Student: The target is cytidine deaminase, with this sequence: MDSDRDLFEIAKRALGNAYAPYSRFRVGAAVLTREGNVYSGCNVENSSYGLTVCAERNAVFKAISEGARAFDTLALVSESSHPVSPCGACLQVLSEFTPALRILLCTPDGIRRTTTLSELLPDAFGPDDLPR

The starting binder is a nanobody: QLQLVESGGGLVQAGGSMRLSCAASGTISDYYFGWHRQAPGKQRELVARILFSLTGYDDSVKGRFTISRDNTKNTVYLQMNSLKVEDTAVYYCAAKDFGPDFGPTIEYDYWGQGTQVTVSS

This is the structural model for those sequences.
Amino acid sequence: MDSDRDLFEIAKRALGNAYAPYSRFRVGAAVLTREGNVYSGCNVENSSYGLTVCAERNAVFKAISEGARAFDTLALVSESSHPVSPCGACLQVLSEFTPALRILLCTPDGIRRTTTLSELLPDAFGPDDLPR
Amino acid sequence: QLQLVESGGGLVQAGGSMRLSCAASGTISDYYFGWHRQAPGKQRELVARILFSLTGYDDSVKGRFTISRDNTKNTVYLQMNSLKVEDTAVYYCAAKDFGPDFGPTIEYDYWGQGTQVTVSS
């Protein structure tokens, strides 16, 4: 899809802004909202590793700050020889908003795998699991 | 500094069509573009926006206007169909560099001088 390639290119550009002095592993992300808007992000590491924020969370949080609540597709570009999936914490954050999110797992050379959030995190804990 | 020059405006009867062009002074492939318009006594409003192949439109023009770009000619276009008297305005081309986000609340860095579009009944 033309939008998938555009999303990949936006995520790849965001990768260039990554702050990853500790892992030296740069990641860029771009998320397409239900409204057709796109927001990008990169990983921002911290010397206290638990305070590191991944690229996909930075992209989604920017979109949420602009009023988005539902997403269509996430592109994730890892500066590596093979695509890397979001970690479990990032998958949980993404599932809060869009359990059926499409995910493009990419390297700088292109889109390598198209999957879904539900495939990567089956039976995710969500808002419907909380007492009312 | 990217310079933008609009052309293609003029007088057209309601129901007619018109194509605006925005010629850029340099390579446009990495720029976010928006067409804006300002009617007499009104605030300037965003009409259409484009980044790569991604497009967005104001509800008042959706289905009637089409934004497009030709990177080989460094030109952005606005095709306006089924024109209405309320489309009468000065139309401005605007661009923003280094902004890969694609949303409705972008502040543009570069502006053209505008081209008048007048739709008569």

How does it sit on the target?

Tutor: All structures and binding outcomes here are computed predictions, not measurements. Numbering is sequential along each chain, not by an antibody scheme.

The nanobody covers a patch of helices and strands. In CDR1, its Asp30 forms a salt bridge with target Arg13. In CDR2, Leu51, Phe52 and Leu54 lie against the helical surface formed by target Asp6 and Ile10, while Ser53 hydrogen-bonds to Asp6 and Arg49 to target Asn37. In CDR3, Asp101 and Phe102 meet the target strand from Val38 to Ser40. Asp101 also pairs with target Lys62, and Thr105 hydrogen-bonds to target Glu66.

Student: Is the binder variant Arg49→His affinity-enhancing, affinity-reducing or neutral?

Tutor: It is predicted to be affinity-reducing. Arg49 hydrogen-bonds to target Asn37, and with histidine the binder has no reliable placement. The shorter side chain may not reach that partner.

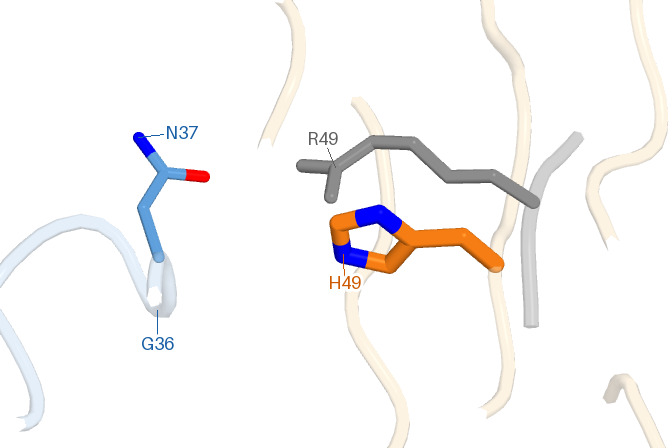
Arg49→His beside target Gly36 and Asn37, with the old side chain gray, the new one orange and the target's residues blue. Each close-up shows one of several predicted models, with close polar atoms joined by dashes; the text counts only contacts that most of the models share.

Student: What is the verdict on Asp101→Lys: tighter, looser or the same?

Tutor: Looser, in the prediction. Asp101 rests on target Tyr39, hydrogen-bonds to the backbone and side chain of Ser40, and forms a salt bridge with Lys62. The variant cannot be placed with confidence. Lysine plausibly turns that attraction into repulsion, and it cannot accept hydrogen bonds as aspartate does.

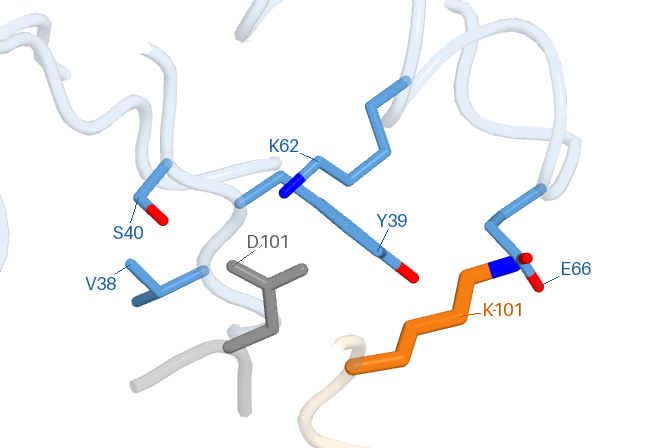
Asp101→Lys laid onto the earlier design's pose, with target Val38, Tyr39, Ser40, Lys62 and Glu66.

Student: How would Asp30→Asn change engagement with the target?

Tutor: It weakens predicted engagement, and the pose becomes uncertain. Asparagine is about the size of aspartate but neutral, which suggests that the charge in the salt bridge to target Arg13 matters.

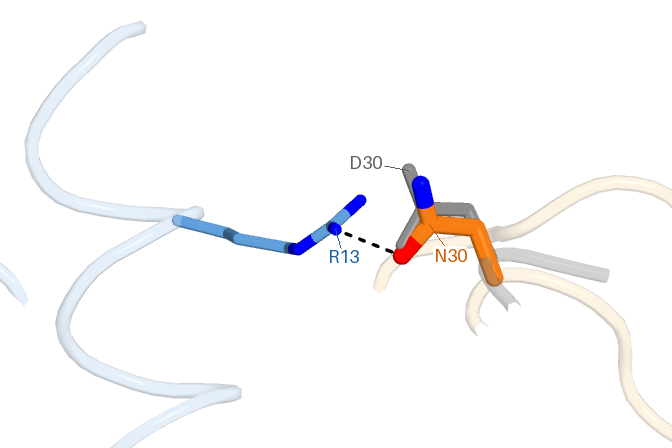
Asp30→Asn beside target Arg13.

Student: What is the expected affinity change for Ser53→Ile?

Tutor: A decrease is expected. Ser53 hydrogen-bonds to target Asp6 through both backbone and side chain, while the variant finds no dependable pose. Isoleucine removes the hydroxyl and probably crowds the carboxylate with nonpolar bulk.

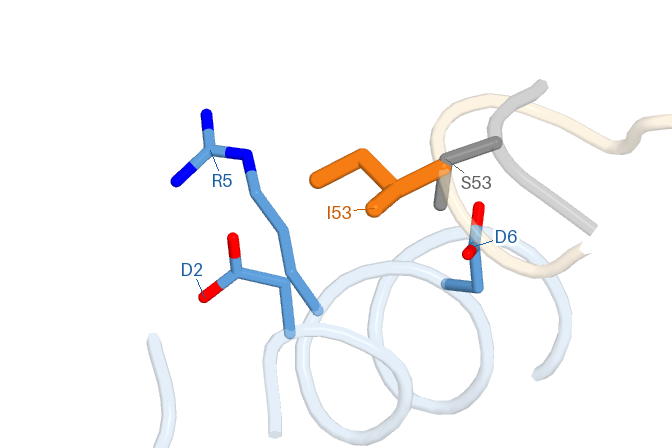
Ser53→Ile near target Asp2, Arg5 and Asp6.

Student: How would you classify Leu54→Val?

Tutor: As affinity-reducing in the model, so the starting design remains the current lead. Leu54 rests against target Asp6. Valine is shorter and branches next to the backbone, so it may cover that surface poorly, though its placement is too uncertain to tell.

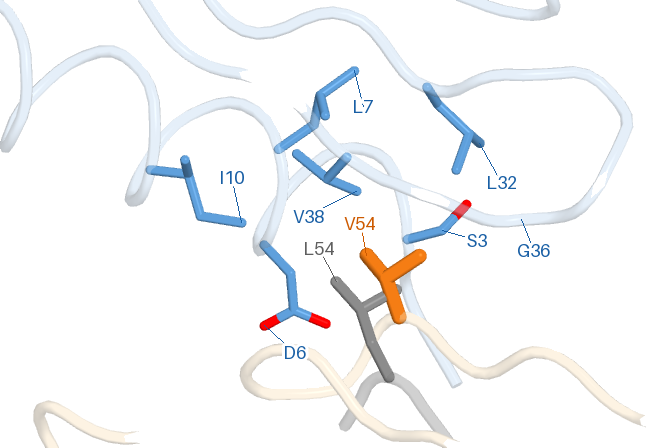
Leu54→Val among target Ser3, Asp6, Leu7, Ile10, Leu32, Gly36 and Val38.

Student: Is binding tighter, looser or the same with Gly99→Asp?

Tutor: It is predicted to be tighter, and this variant becomes the current lead. Neither residue makes a steady target contact from this CDR3 position, and binder Thr105 loses its hydrogen bond to target Glu66. The contacts do not explain the gain.

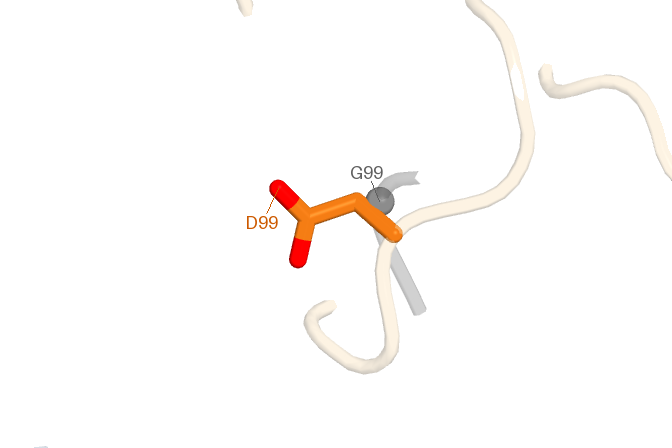
Gly99→Asp, with no target residue close enough to draw.

Student: What does Gly103→Ser do to engagement?

Tutor: It strengthens modelled engagement, so it joins Asp99 in the current lead. Gly103 in CDR3 only grazes target Asn37, Val38 and Tyr39, whereas serine settles against Tyr39. A small side chain seems to fill space beside the ring, and it may also steady the loop.

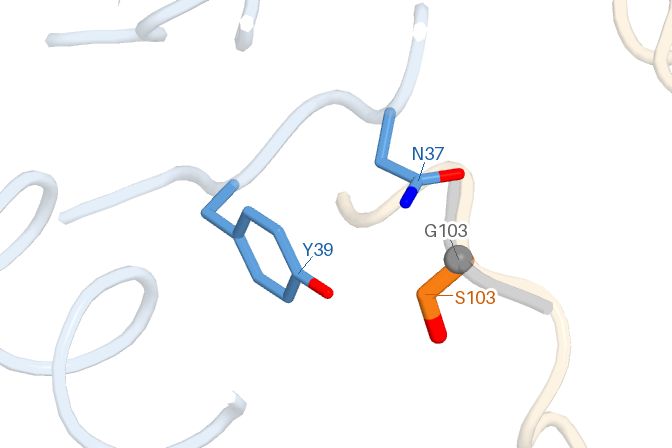
Gly103→Ser beside target Asn37 and Tyr39.

Student: What affinity change should I expect from Phe102→Ser?

Tutor: A large predicted decrease. Phe102 lies against target Val38, and their backbones share a hydrogen bond. Serine could in principle keep that bond, yet no convincing pose emerges. The ring's hydrophobic contact probably helps hold the backbones together.

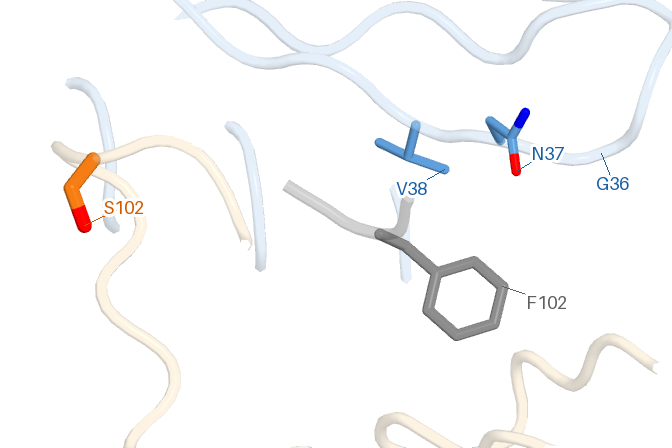
Phe102→Ser laid onto the earlier design's pose, with target Gly36, Asn37 and Val38.

Student: How does Leu51→Ile + Ser103→Val + Pro104→Ala classify?

Tutor: As strongly affinity-reducing, by prediction. In the current lead, Leu51 only brushes target Asp6 and Ile10, Pro104 brushes Asn37, and Ser103 rests on Tyr39. The variant has no trustworthy placement. Valine might crowd the tyrosine, or losing proline might loosen the loop, but no single swap can be blamed.

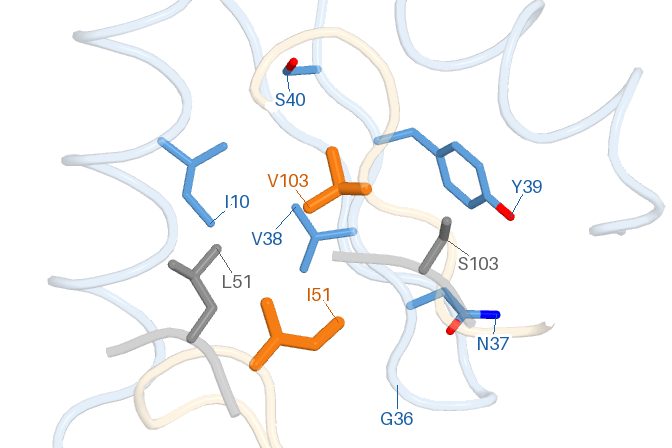
Ser103→Val and Leu51→Ile, with target Ile10 and Gly36 through Ser40.

Student: And the verdict on Ser103→His?

Tutor: Much looser, as computed. Histidine keeps the contact with target Tyr39 and adds Asn37, while binder Phe52 gains contact with target Ile10. Those additions do not explain the loss. The larger ring may fit with strain where serine fits easily, so touching more of the target need not help.

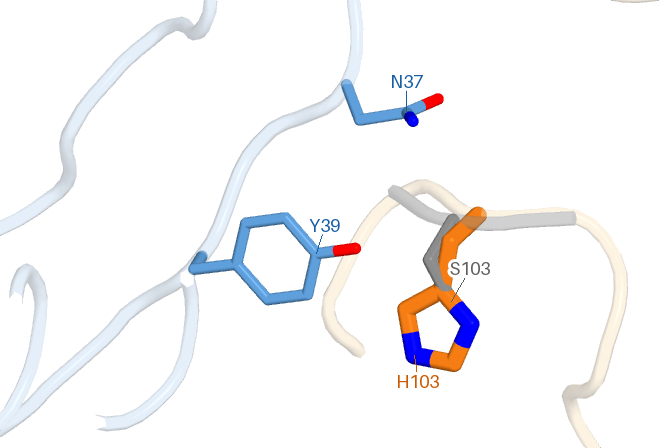
Ser103→His beside target Asn37 and Tyr39.

Student: How would Phe98→Met alter engagement?

Tutor: It strengthens predicted engagement and is carried into the current lead. Phe98 in CDR3 leans on target Ile10 and Arg13, whereas methionine has no lasting contact. Binder Asp101 also stops packing against target Lys62. With only contacts lost, the reason for the improvement is unclear.

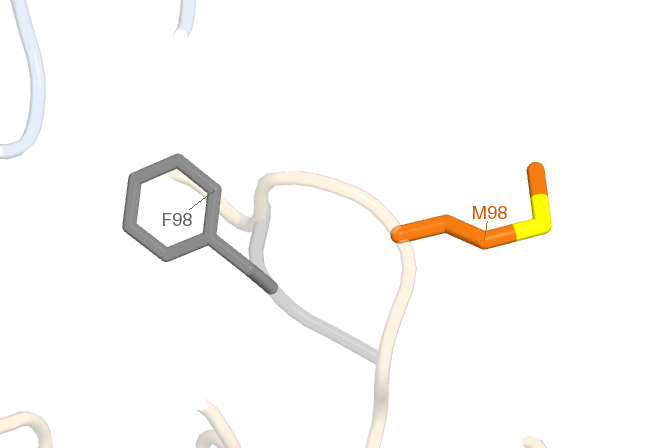
Phe98→Met with the old binder laid onto the new pose and no target residue close enough to draw.

Student: What is the expected change for Phe52→Leu + Lys96→Glu + Thr105→Asn?

Tutor: A large decrease in predicted affinity. Phe52 here lies against target Asp6, Glu9 and Arg13. Leucine loses Arg13 but adds a backbone hydrogen bond to Asp6. In CDR3, position 96 has no steady contact and position 105 just skims target Glu66, both before and after.

Nearby, binder Leu51 gains packing against Asp6, Leu54 a backbone hydrogen bond to it, and Ser53 a hydrogen bond to the backbone of target Asp2. These contacts do not account for the drop, and the swaps' effects cannot be separated here.

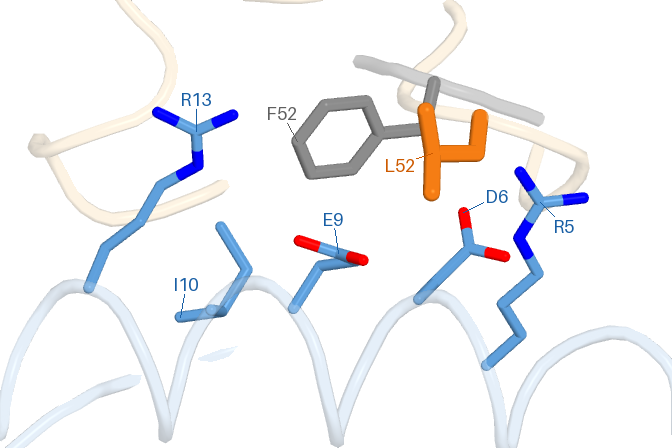
Phe52→Leu near target Arg5, Asp6, Glu9, Ile10 and Arg13.

Student: Is Thr105→Asn alone enhancing, reducing or neutral?

Tutor: It reduces computed affinity, so the current lead keeps threonine. Both side chains make only glancing contact with target Glu66, which leaves the difference unexplained.

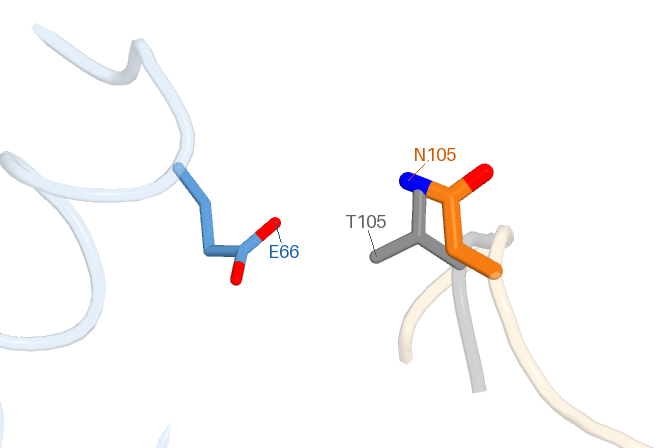
Thr105→Asn beside target Glu66.

Student: Tighter, looser or the same for Arg49→Leu?

Tutor: Far looser in the prediction, with no well-defined pose. Leucine's side chain cannot replace the hydrogen bond to target Asn37. Together with the histidine result, this suggests that the position needs a long hydrogen-bond donor.

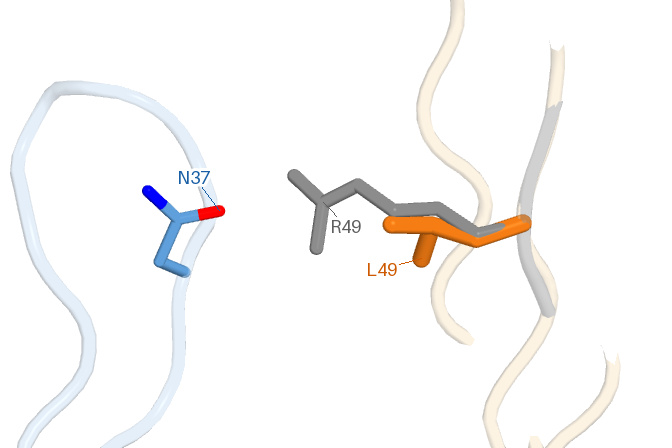
Arg49→Leu laid onto the earlier design's pose, with target Asn37.

Student: How does Leu54→Asp affect engagement?

Tutor: It greatly weakens modelled engagement. Leucine's contact with target Asp6 gives way to an uncertain placement. A carboxylate here would probably repel Asp6 and suit nearby target Ile10 and Val38 poorly.

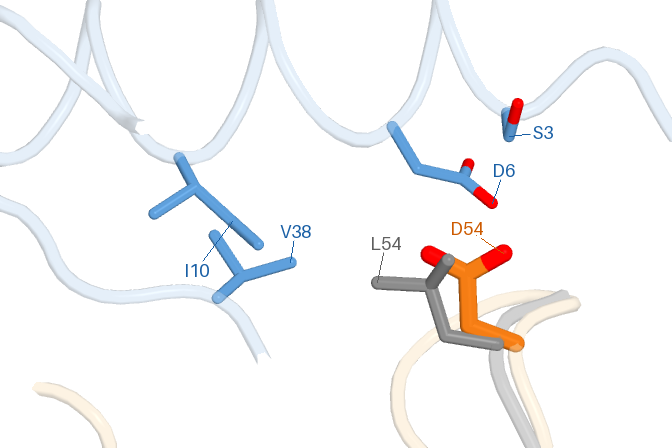
Leu54→Asp laid onto the earlier design's pose, with target Ser3, Asp6, Ile10 and Val38.

Student: What affinity change is expected for Leu54→Phe + Thr105→Asn + Ile106→Val?

Tutor: An increase is predicted, and all three swaps enter the current lead. Where Leu54 rests only on target Asp6, phenylalanine also reaches Ser3, Leu7, Ile10, Leu32 and Val38, spanning a largely hydrophobic patch between helix and strands. Asn105 turns a faint contact with target Glu66 into a hydrogen bond. Neither residue at binder position 106 makes steady contact.

The ring is a plausible contributor, especially as Thr105→Asn alone is unfavorable, but no variant isolates it.

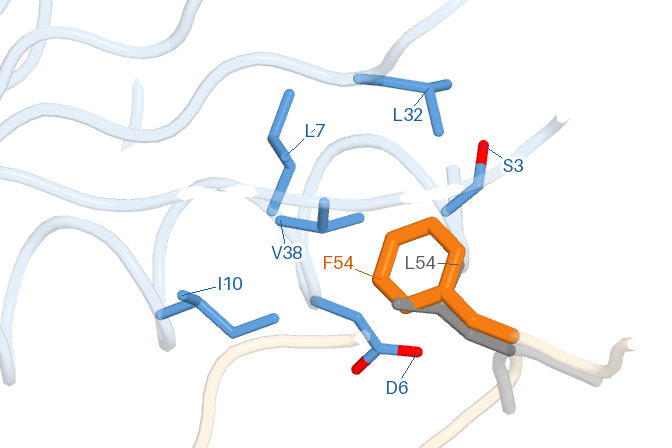
Leu54→Phe among target Ser3, Asp6, Leu7, Ile10, Leu32 and Val38.

Student: How would you classify Phe54→Ile + Asp99→Gly + Pro104→Ser?

Tutor: As sharply affinity-reducing in the model. Isoleucine keeps target Ser3, Asp6 and Val38 but loses Leu7, Ile10 and Leu32. Asp99 by now lies against target Arg13, a contact glycine gives up. Pro104 grazes target Asn37 and Tyr39, and serine grazes only Asn37.

Elsewhere, binder Leu51 gains contact with Ile10, but Asp30 stops packing against Arg13 and Asp101 loses a hydrogen bond to target Ser40. Poorer hydrophobic coverage and a more flexible CDR3 could both contribute.

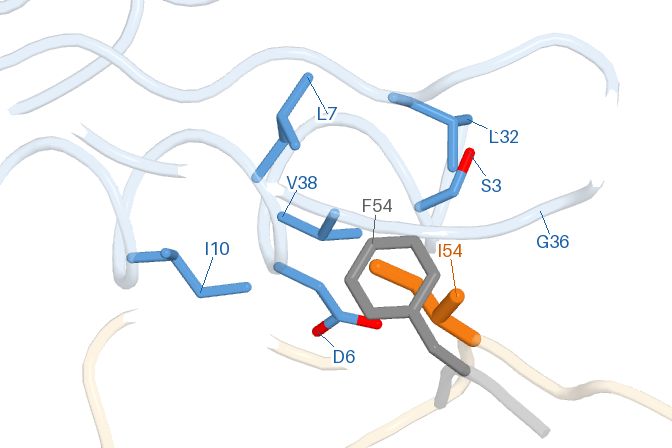
Phe54→Ile among target Ser3, Asp6, Leu7, Ile10, Leu32, Gly36 and Val38.

Student: What is the verdict on Phe52→Leu alone?

Tutor: Predicted binding is about the same, and the current lead stays. Leucine keeps the contacts with target Asp6 and Ile10 but loses Arg13. Binder Asp99 also loses Arg13, while Ser103 gains a hydrogen bond to target Glu66. In this setting, a nonpolar side chain seems to suffice without a ring.

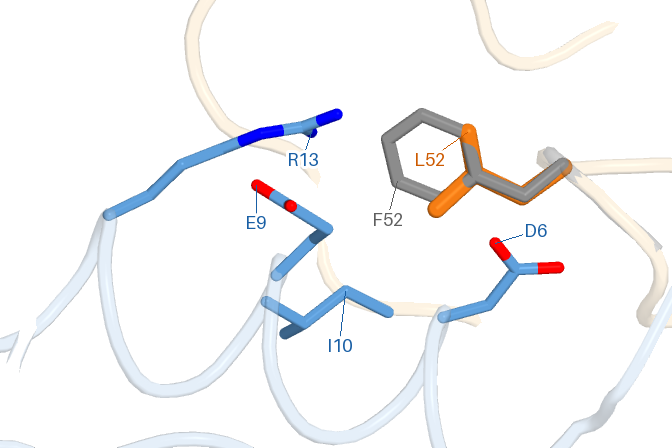
Phe52→Leu near target Asp6, Glu9, Ile10 and Arg13.

Student: Which design is best overall?

Tutor: The one carrying Leu54→Phe + Phe98→Met + Gly99→Asp + Gly103→Ser + Thr105→Asn + Ile106→Val. It is predicted to be far better than the start, and its interface is modelled with confidence.

Its sequence is: QLQLVESGGGLVQAGGSMRLSCAASGTISDYYFGWHRQAPGKQRELVARILFSFTGYDDSVKGRFTISRDNTKNTVYLQMNSLKVEDTAVYYCAAKDMDPDFSPNVEYDYWGQGTQVTVSS

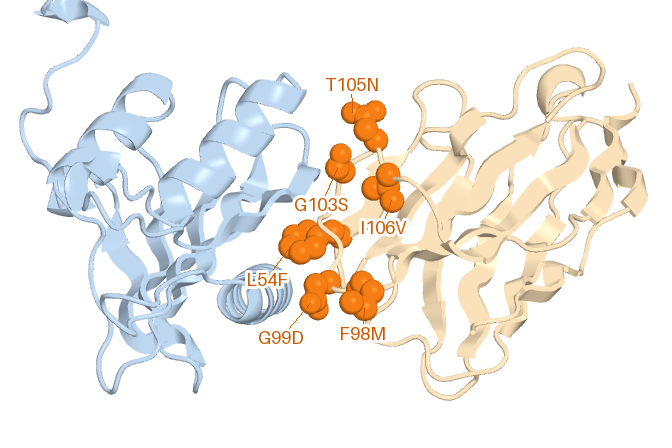
The whole final complex, with the target pale blue, the binder pale orange and the side chains that differ from the start as orange spheres.

Student: So what does this target want from a binder?

Tutor: The predictions favor keeping the polar anchors: acidic Asp30 facing target Arg13, Asp101 facing Ser40 and Lys62, the long donor Arg49 reaching Asn37, and the small hydroxyl of Ser53 meeting Asp6. Along the target's strand, they favor the ring of Phe102 against Val38 and a compact serine at 103 against Tyr39.

They also favor phenylalanine at binder position 54 over the hydrophobic patch, with Asn105 bonding to target Glu66, though the gain appears only for those two together with Val106. Position 52 accepts either phenylalanine or leucine. Met98 and Asp99 help for reasons the contacts leave unclear.

The predictions argue against neutralizing or reversing the anchoring charges, removing the ring at 102, adding bulk at 53 or 103, and putting an acidic or beta-branched side chain at 54.